Biochemist: The target is a bacterial DUF4258 domain-containing protein: MQNRHNNLPIMFSSHAKDSMRKRGADEGDIIKTIQQSQWQEAKEGRFEAKLDFPYNKDWNKKHYSTKQVNPVFVIEQGRVVVITVYVFYFN

The starting nanobody, numbered sequentially, is: QVQLVESGGGLAKPGGSLRLSCVATGTGGIILTKGWYRQAPGKDRELVAEIHIFGYRKYADSVKGRFTISRDDAKNAVYLQMSDLKSEDTAVYYCNIKELRRGGPRYRKAQYWGQGTRVTVSS

This is the structural model for those sequences.
Amino acid sequence: MQNRHNNLPIMFSSHAKDSMRKRGADEGDIIKTIQQSQWQEAKEGRFEAKLDFPYNKDWNKKHYSTKQVNPVFVIEQGRVVVITVYVFYFN
Amino acid sequence: QVQLVESGGGLAKPGGSLRLSCVATGTGGIILTKGWYRQAPGKDRELVAEIHIFGYRKYADSVKGRFTISRDDAKNAVYLQMSDLKSEDTAVYYCNIKELRRGGPRYRKAQYWGQGTRVTVSS
């Protein structure tokens, strides 16, 4: 039995997992973004959220100070289902 | 029908404390945030504090360290403990709740406001 008043599990589709690998976001990044950012309405009954993370590392042989993680998700049967994730690197 | 009823406003001296309460009825969806906004005369309404679905708390820079937001899920309530009050805190304070409602096959974001409770901080 869940003991949290906000019992809304976060699940990842296979497409989201592919996008995570390709774009450099892990589950922790996405969970934190969903939990700590305002949810904005997107197309087709989807939602999105964004969070900037300090990065200060190389991505594809270039240095970036910041990584923004932008999951797109839906709510199904009392759970958050992440459909995809966009990731932006910048200084 | 969703109704948000604020209480706890009033007069305070600088350095004083007040506790705002907001009790909601009629919500039935997934609560995303509960929070407090304020509006001083001649200014836009601004976020003061909010508590997110998973417990994350966000505060305006001007109130960090002085105000604390909390909630009571059993009472469907949200509270703002205001300490070390300053004249700049004078405003009408509004309770705000955002939820996801199911109106057919999709969830939709809905937002609700209370009537406001006046806080005046003056010598």

Structural biologist: All structures and binding outcomes here are computed, not measured.

Biochemist: The first trial combines I53K in CDR2 and L100F in CDR3. The binder's Ile53 grazes the target's His5, Asn6, Leu8 and Trp39, while Leu100 rests against Trp39, Phe47 and Ile75.

Structural biologist: Computed binding goes down, with no reliable pose. Charge or extra bulk may suit these largely nonpolar surroundings poorly. The starting design remains the template, our best so far.

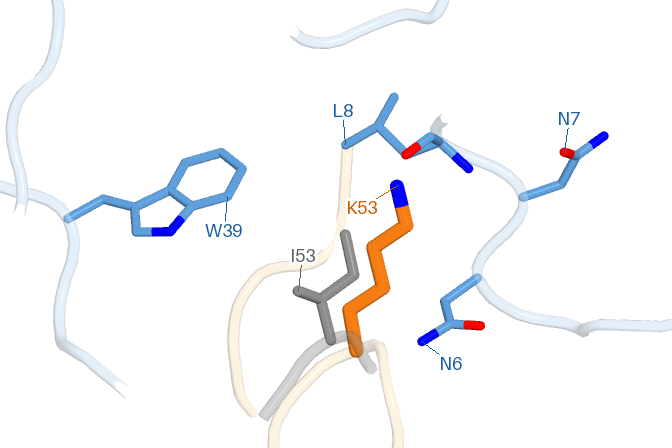
I53K near target Leu8 and Trp39, overlaid on the template's pose, with the old side chain gray, the new orange and target residues blue. Here and below, any dashes link polar atoms that lie close in one sampled model; the discussion ignores those that don't recur across predictions.

Biochemist: What about I30E, in CDR1, with Y107N, in CDR3? Ile30 contacts the target's Leu8, and Tyr107 covers its Phe47 and Ile75.

Structural biologist: The pair is predicted to be harmful, leaving placement uncertain. Both put polar groups against hydrophobic partners, so either could be responsible.

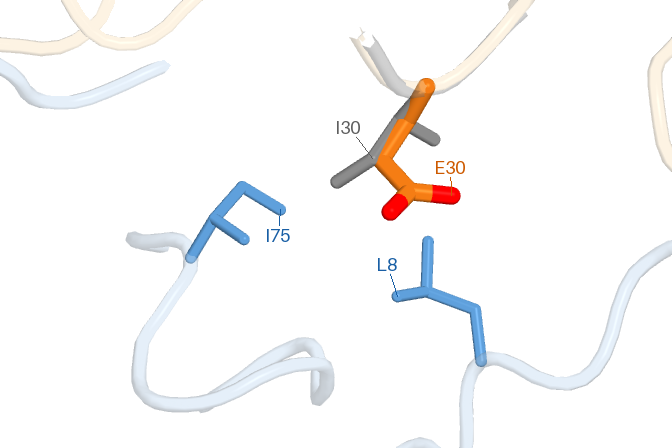
I30E overlaid near target Leu8 and Ile75.

Biochemist: Next are F54M, L100H and Y107Q. Phe54 lies against the target's Asn6, Leu8 and Gln35; the other two share its Phe47 and Ile75.

Structural biologist: The calculation disfavors them and finds no dependable arrangement. Losing two aromatic rings and a leucine plausibly erodes hydrophobic packing.

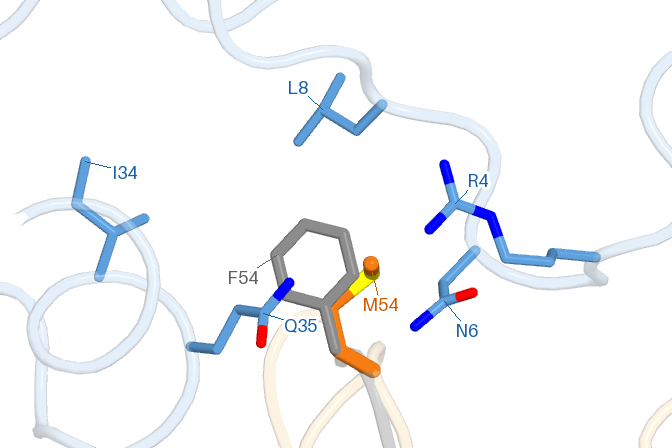
F54M overlaid near target Asn6, Leu8 and Gln35.

Biochemist: And I30V alone, shortening the side chain against the target's Leu8?

Structural biologist: Predicted binding is essentially unchanged. Valine only brushes Leu8 and Ile75, but contacts lost elsewhere may be offset by gains, including a salt bridge from binder Lys109 to target Glu41. The template stays.

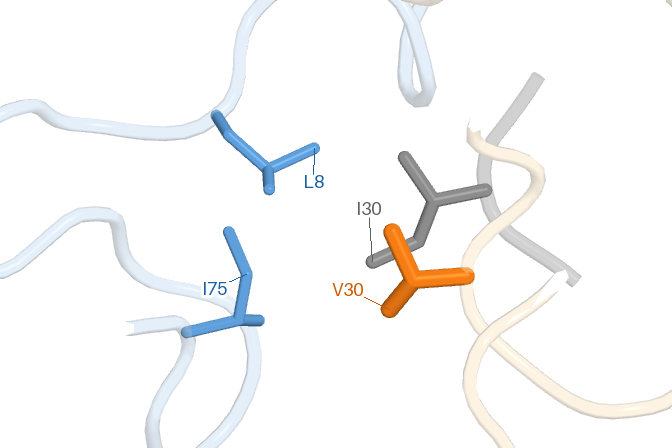
I30V beside target Leu8 and Ile75.

Biochemist: Now I53R with F54I, two neighbors that both reach the target's Asn6 and Leu8.

Structural biologist: The predicted effect is negative, and the pose is unresolved. Arginine's charge or the missing ring could explain it.

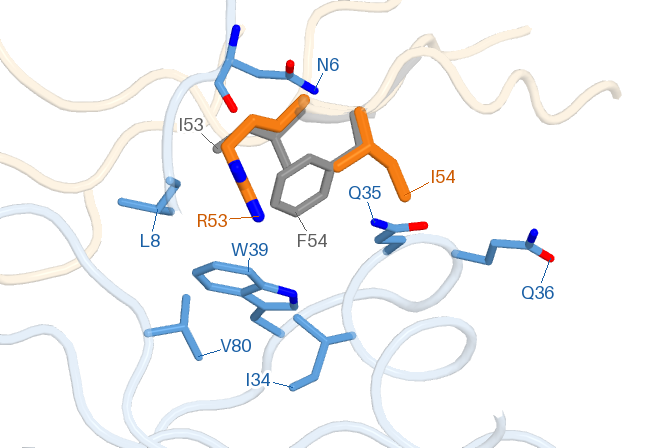
I53R and F54I overlaid near target Leu8, Gln35 and Trp39.

Biochemist: R108Y replaces a CDR3 arginine that skims the target's Glu41.

Structural biologist: It is predicted to be harmless, but isn't kept. Tyrosine makes no lasting target contact, and although some nearby contacts disappear, this position seems peripheral.

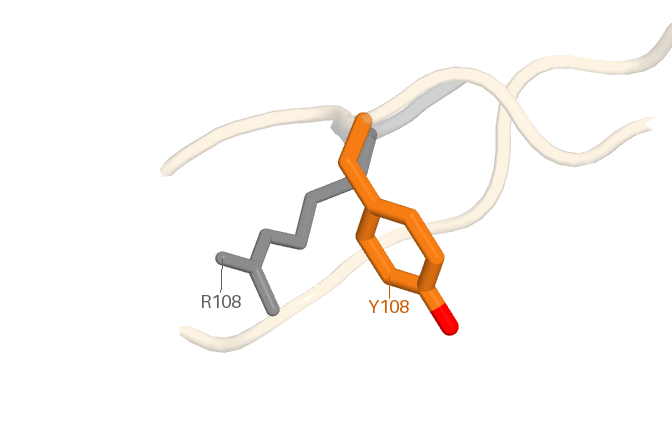
R108Y, with the old binder overlaid on the new pose.

Biochemist: What does H52Y do? This CDR2 histidine sits against the target's Ser37.

Structural biologist: Computed binding goes up, making this the template. Tyrosine lies against the target's Gln38 and Trp39. The pose shifts, bringing binder Leu32 onto Phe47 and binder Phe54 onto Ile34 and Val80. That hydrophobic packing may outweigh losses such as binder Glu50's hydrogen bond to Gln38.

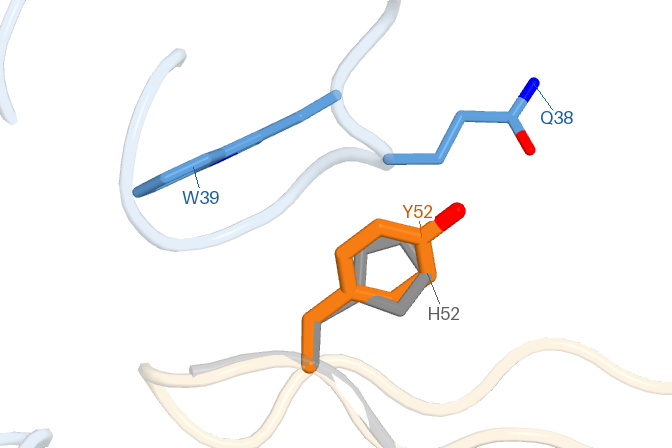
H52Y beside target Gln38 and Trp39, with the old binder overlaid.

Biochemist: Then Y56F with Y107T. Tyr56, in CDR2, spans the target's Gln36 to Gln38. Tyr107 now contacts its Ile75 and Glu76 and hydrogen-bonds to its Gly78 backbone.

Structural biologist: Predicted binding is sharply reduced, without a trustworthy pose. Phenylalanine lacks a hydroxyl for that polar stretch, and threonine has little reach; either might matter.

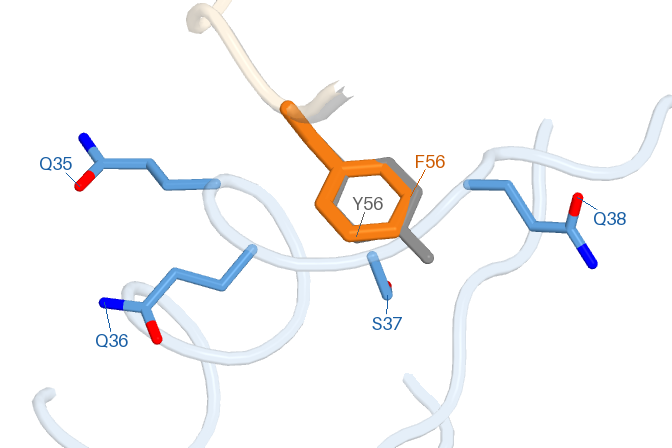
Y56F overlaid near target Gln36, Ser37 and Gln38.

Biochemist: R106L changes a CDR3 residue with no stable target contact in this template.

Structural biologist: It is disfavored by the calculation. Leucine meets the target's Gly45, but the binder shifts, separating its Leu32 from Phe47, Tyr52 from Trp39 and Ile53 from Leu8. Those losses probably dominate.

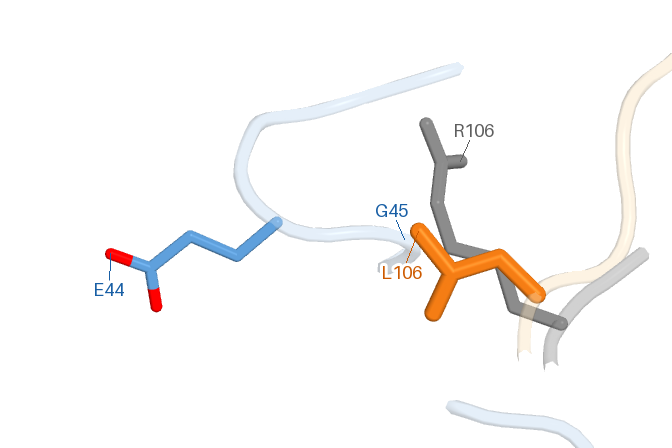
R106L near target Glu44 and Gly45, with the old binder overlaid.

Biochemist: How about Y107R with K109I? Tyr107 contacts the target's Ile75, Glu76 and Gly78, and Lys109 forms a salt bridge with its Glu41.

Structural biologist: Predicted binding is improved, and both enter the template. Arginine hydrogen-bonds to the target's Ile75 backbone, while isoleucine nestles against Glu41 and Phe47. Covering that ring may repay the lost salt bridge, though neither mutation is tested alone.

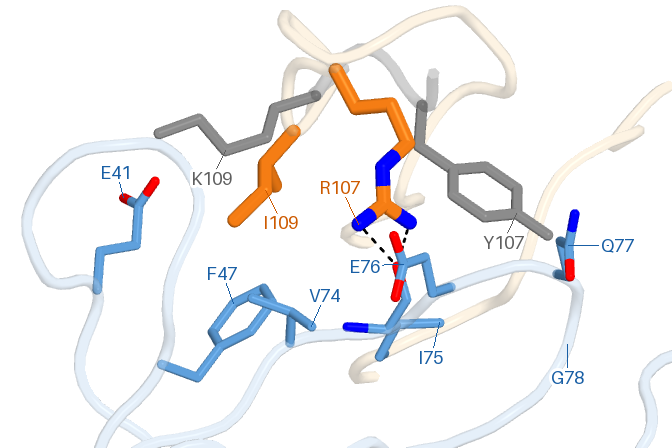
Y107R and K109I near target Glu41, Phe47 and Ile75.

Biochemist: G29S adds a side chain to a CDR1 glycine lacking steady target contact.

Structural biologist: The predicted effect is neutral, so it isn't adopted. Serine grazes the target's Gln2 and Asn3. The pose shifts, with binder Leu32 trading Phe47 for Trp39, and gains and losses apparently balance.

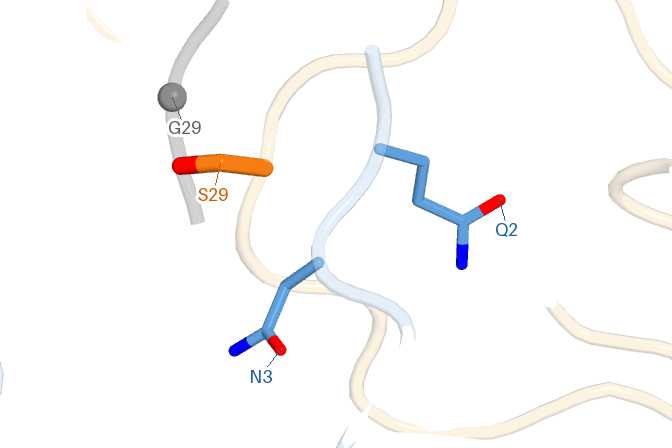
G29S near target Gln2 and Asn3.

Biochemist: And R108H, where arginine now has no consistent target partner?

Structural biologist: Computed binding holds level, as does the template. Histidine finds no partner either, which probably explains the indifference.

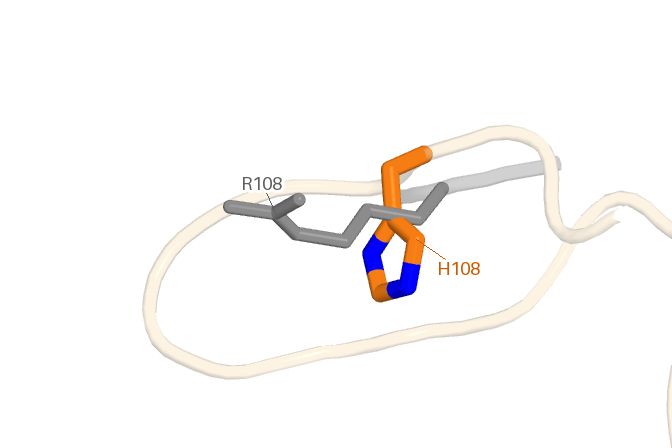
R108H, with no target residue close enough to draw.

Biochemist: Now L100F by itself. Leu100 currently leans on the target's Ile75.

Structural biologist: It is predicted to be harmful. Phenylalanine touches both Phe47 and Ile75, while binder Tyr56 loses the target's Gln38. The contacts don't clearly explain the drop; the ring may fit awkwardly.

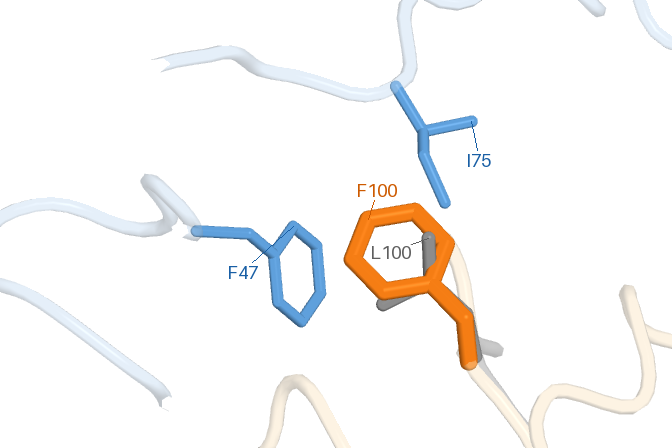
L100F beside target Phe47 and Ile75.

Biochemist: Consider K34H, F54H and L100M. Lys34, in CDR1, has no steady partner. Phe54 sits among the target's Leu8, Ile10, Ile34, Gln35, Trp39 and Val80, and Leu100 touches its Ile75.

Structural biologist: Computed binding goes down. Binder His34 remains unengaged, and Met100 reaches Phe47 and Ile75. Binder His54 hydrogen-bonds to Trp39 and the Ser37 backbone but leaves the aliphatic cluster, a plausible cost that this trial cannot isolate.

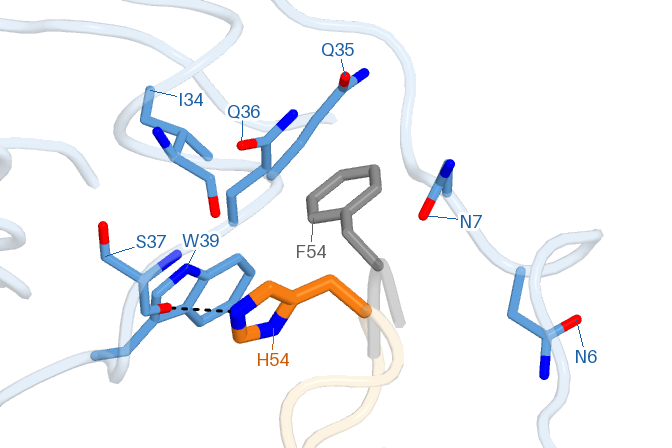
F54H near target Gln35, Ser37 and Trp39.

Biochemist: What about K34N alone, at that same unengaged position?

Structural biologist: It is predicted to be harmless, and the template stands. Asparagine makes no steady contact either, suggesting the charge is dispensable.

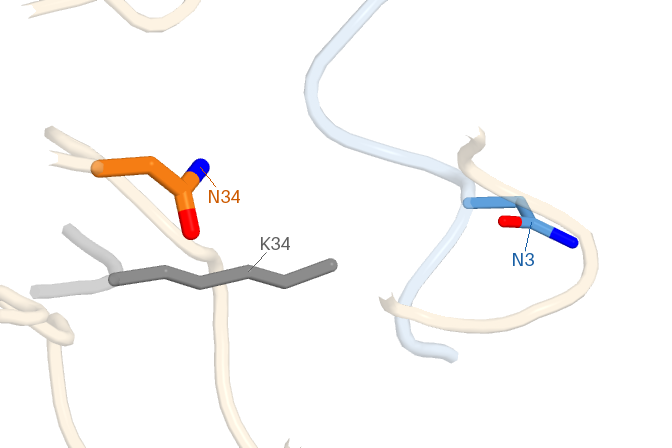
K34N near target Asn3.

Biochemist: Next come G29S, Y52N and R108H together. Gly29 and Arg108 lack stable partners, while Tyr52 rests on the target's Gln38 and Trp39.

Structural biologist: Predicted binding is greatly improved, and all three join the template. Binder Ser29 makes a backbone-to-backbone hydrogen bond with the target's His5, Asn52 hydrogen-bonds to the Gln35 backbone, and His108 brushes Glu41 and Phe47. The binder shifts, setting its Ile30 against His5 and Ile53 against Asn7. G29S and R108H were individually neutral, so the smaller asparagine may permit this seating, but the combination could be essential.

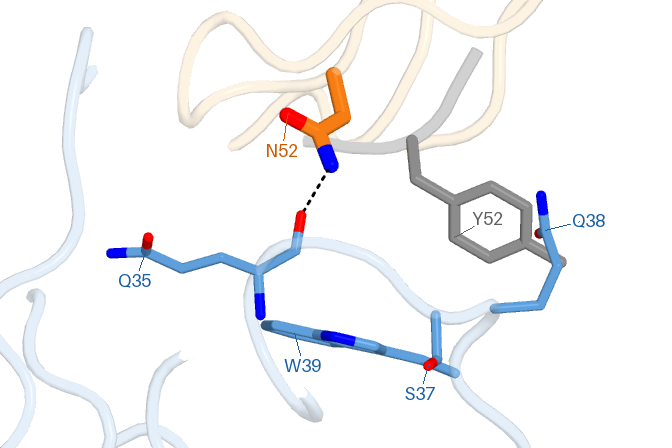
Y52N near target Gln35, Gln38 and Trp39.

Biochemist: Then I53Q, L100E and H108V. Ile53 lines the target's His5 through Leu8, Leu100 covers its Phe47 and Ile75, and His108 skims its Glu41 and Phe47.

Structural biologist: The predicted effect is strongly negative, with no credible pose. A carboxylate facing hydrophobic residues is a likely liability, though the other mutations may contribute.

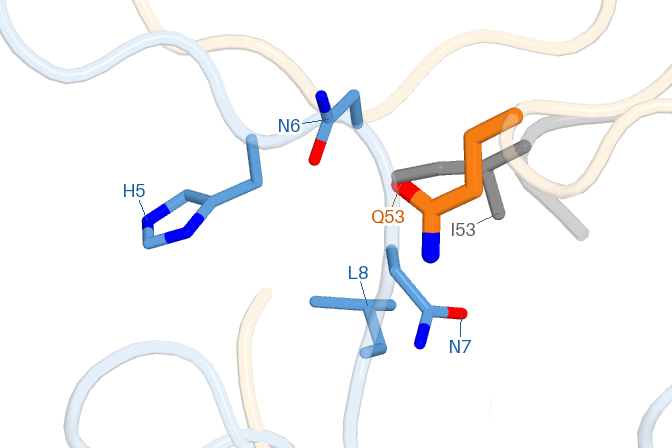
I53Q overlaid near target His5 through Leu8.

Biochemist: Which design is best overall?

Structural biologist: The one carrying G29S, H52N, Y107R, R108H and K109I relative to the start. Its modelled interface is confident, and its predicted binding is far better: QVQLVESGGGLAKPGGSLRLSCVATGTGSIILTKGWYRQAPGKDRELVAEINIFGYRKYADSVKGRFTISRDDAKNAVYLQMSDLKSEDTAVYYCNIKELRRGGPRRHIAQYWGQGTRVTVSS

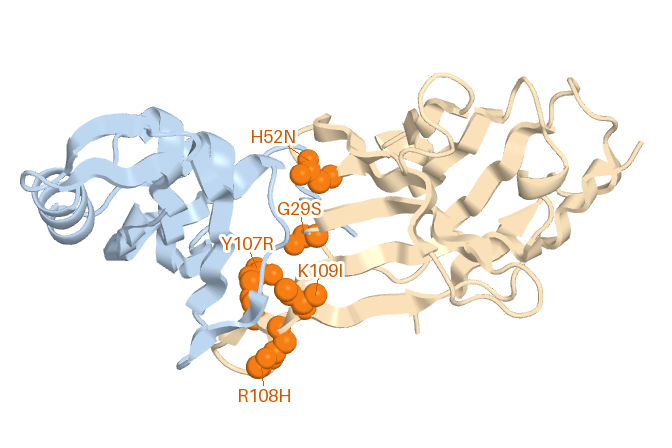
The final complex, with the target pale blue, the binder pale orange and changed side chains as orange spheres.

Biochemist: So what does this target want?

Structural biologist: The predictions favor nonpolar cover over two areas. The binder's Ile30, Leu32, Ile53 and Phe54 cover the surface around the target's Leu8, Ile34 and Trp39. The binder's Leu100, Ile109 and long-chained Arg107 cover the Phe47 and Ile75 patch.

They also favor hydrogen bonds alongside that packing: from binder Ser29, Asn52 and Ile109 to target His5, Gln35 and Glu41, each involving backbone, and from binder Glu50 to target Gln38. Binder positions 34 and 108 look tolerant, while Tyr56 and Arg106 are best retained.

The calculations discourage phenylalanine at binder position 100. They also disfavor polar residues at 53 or 100, replacing Phe54, and shorter polar residues at 107, although that evidence comes only from combined mutations.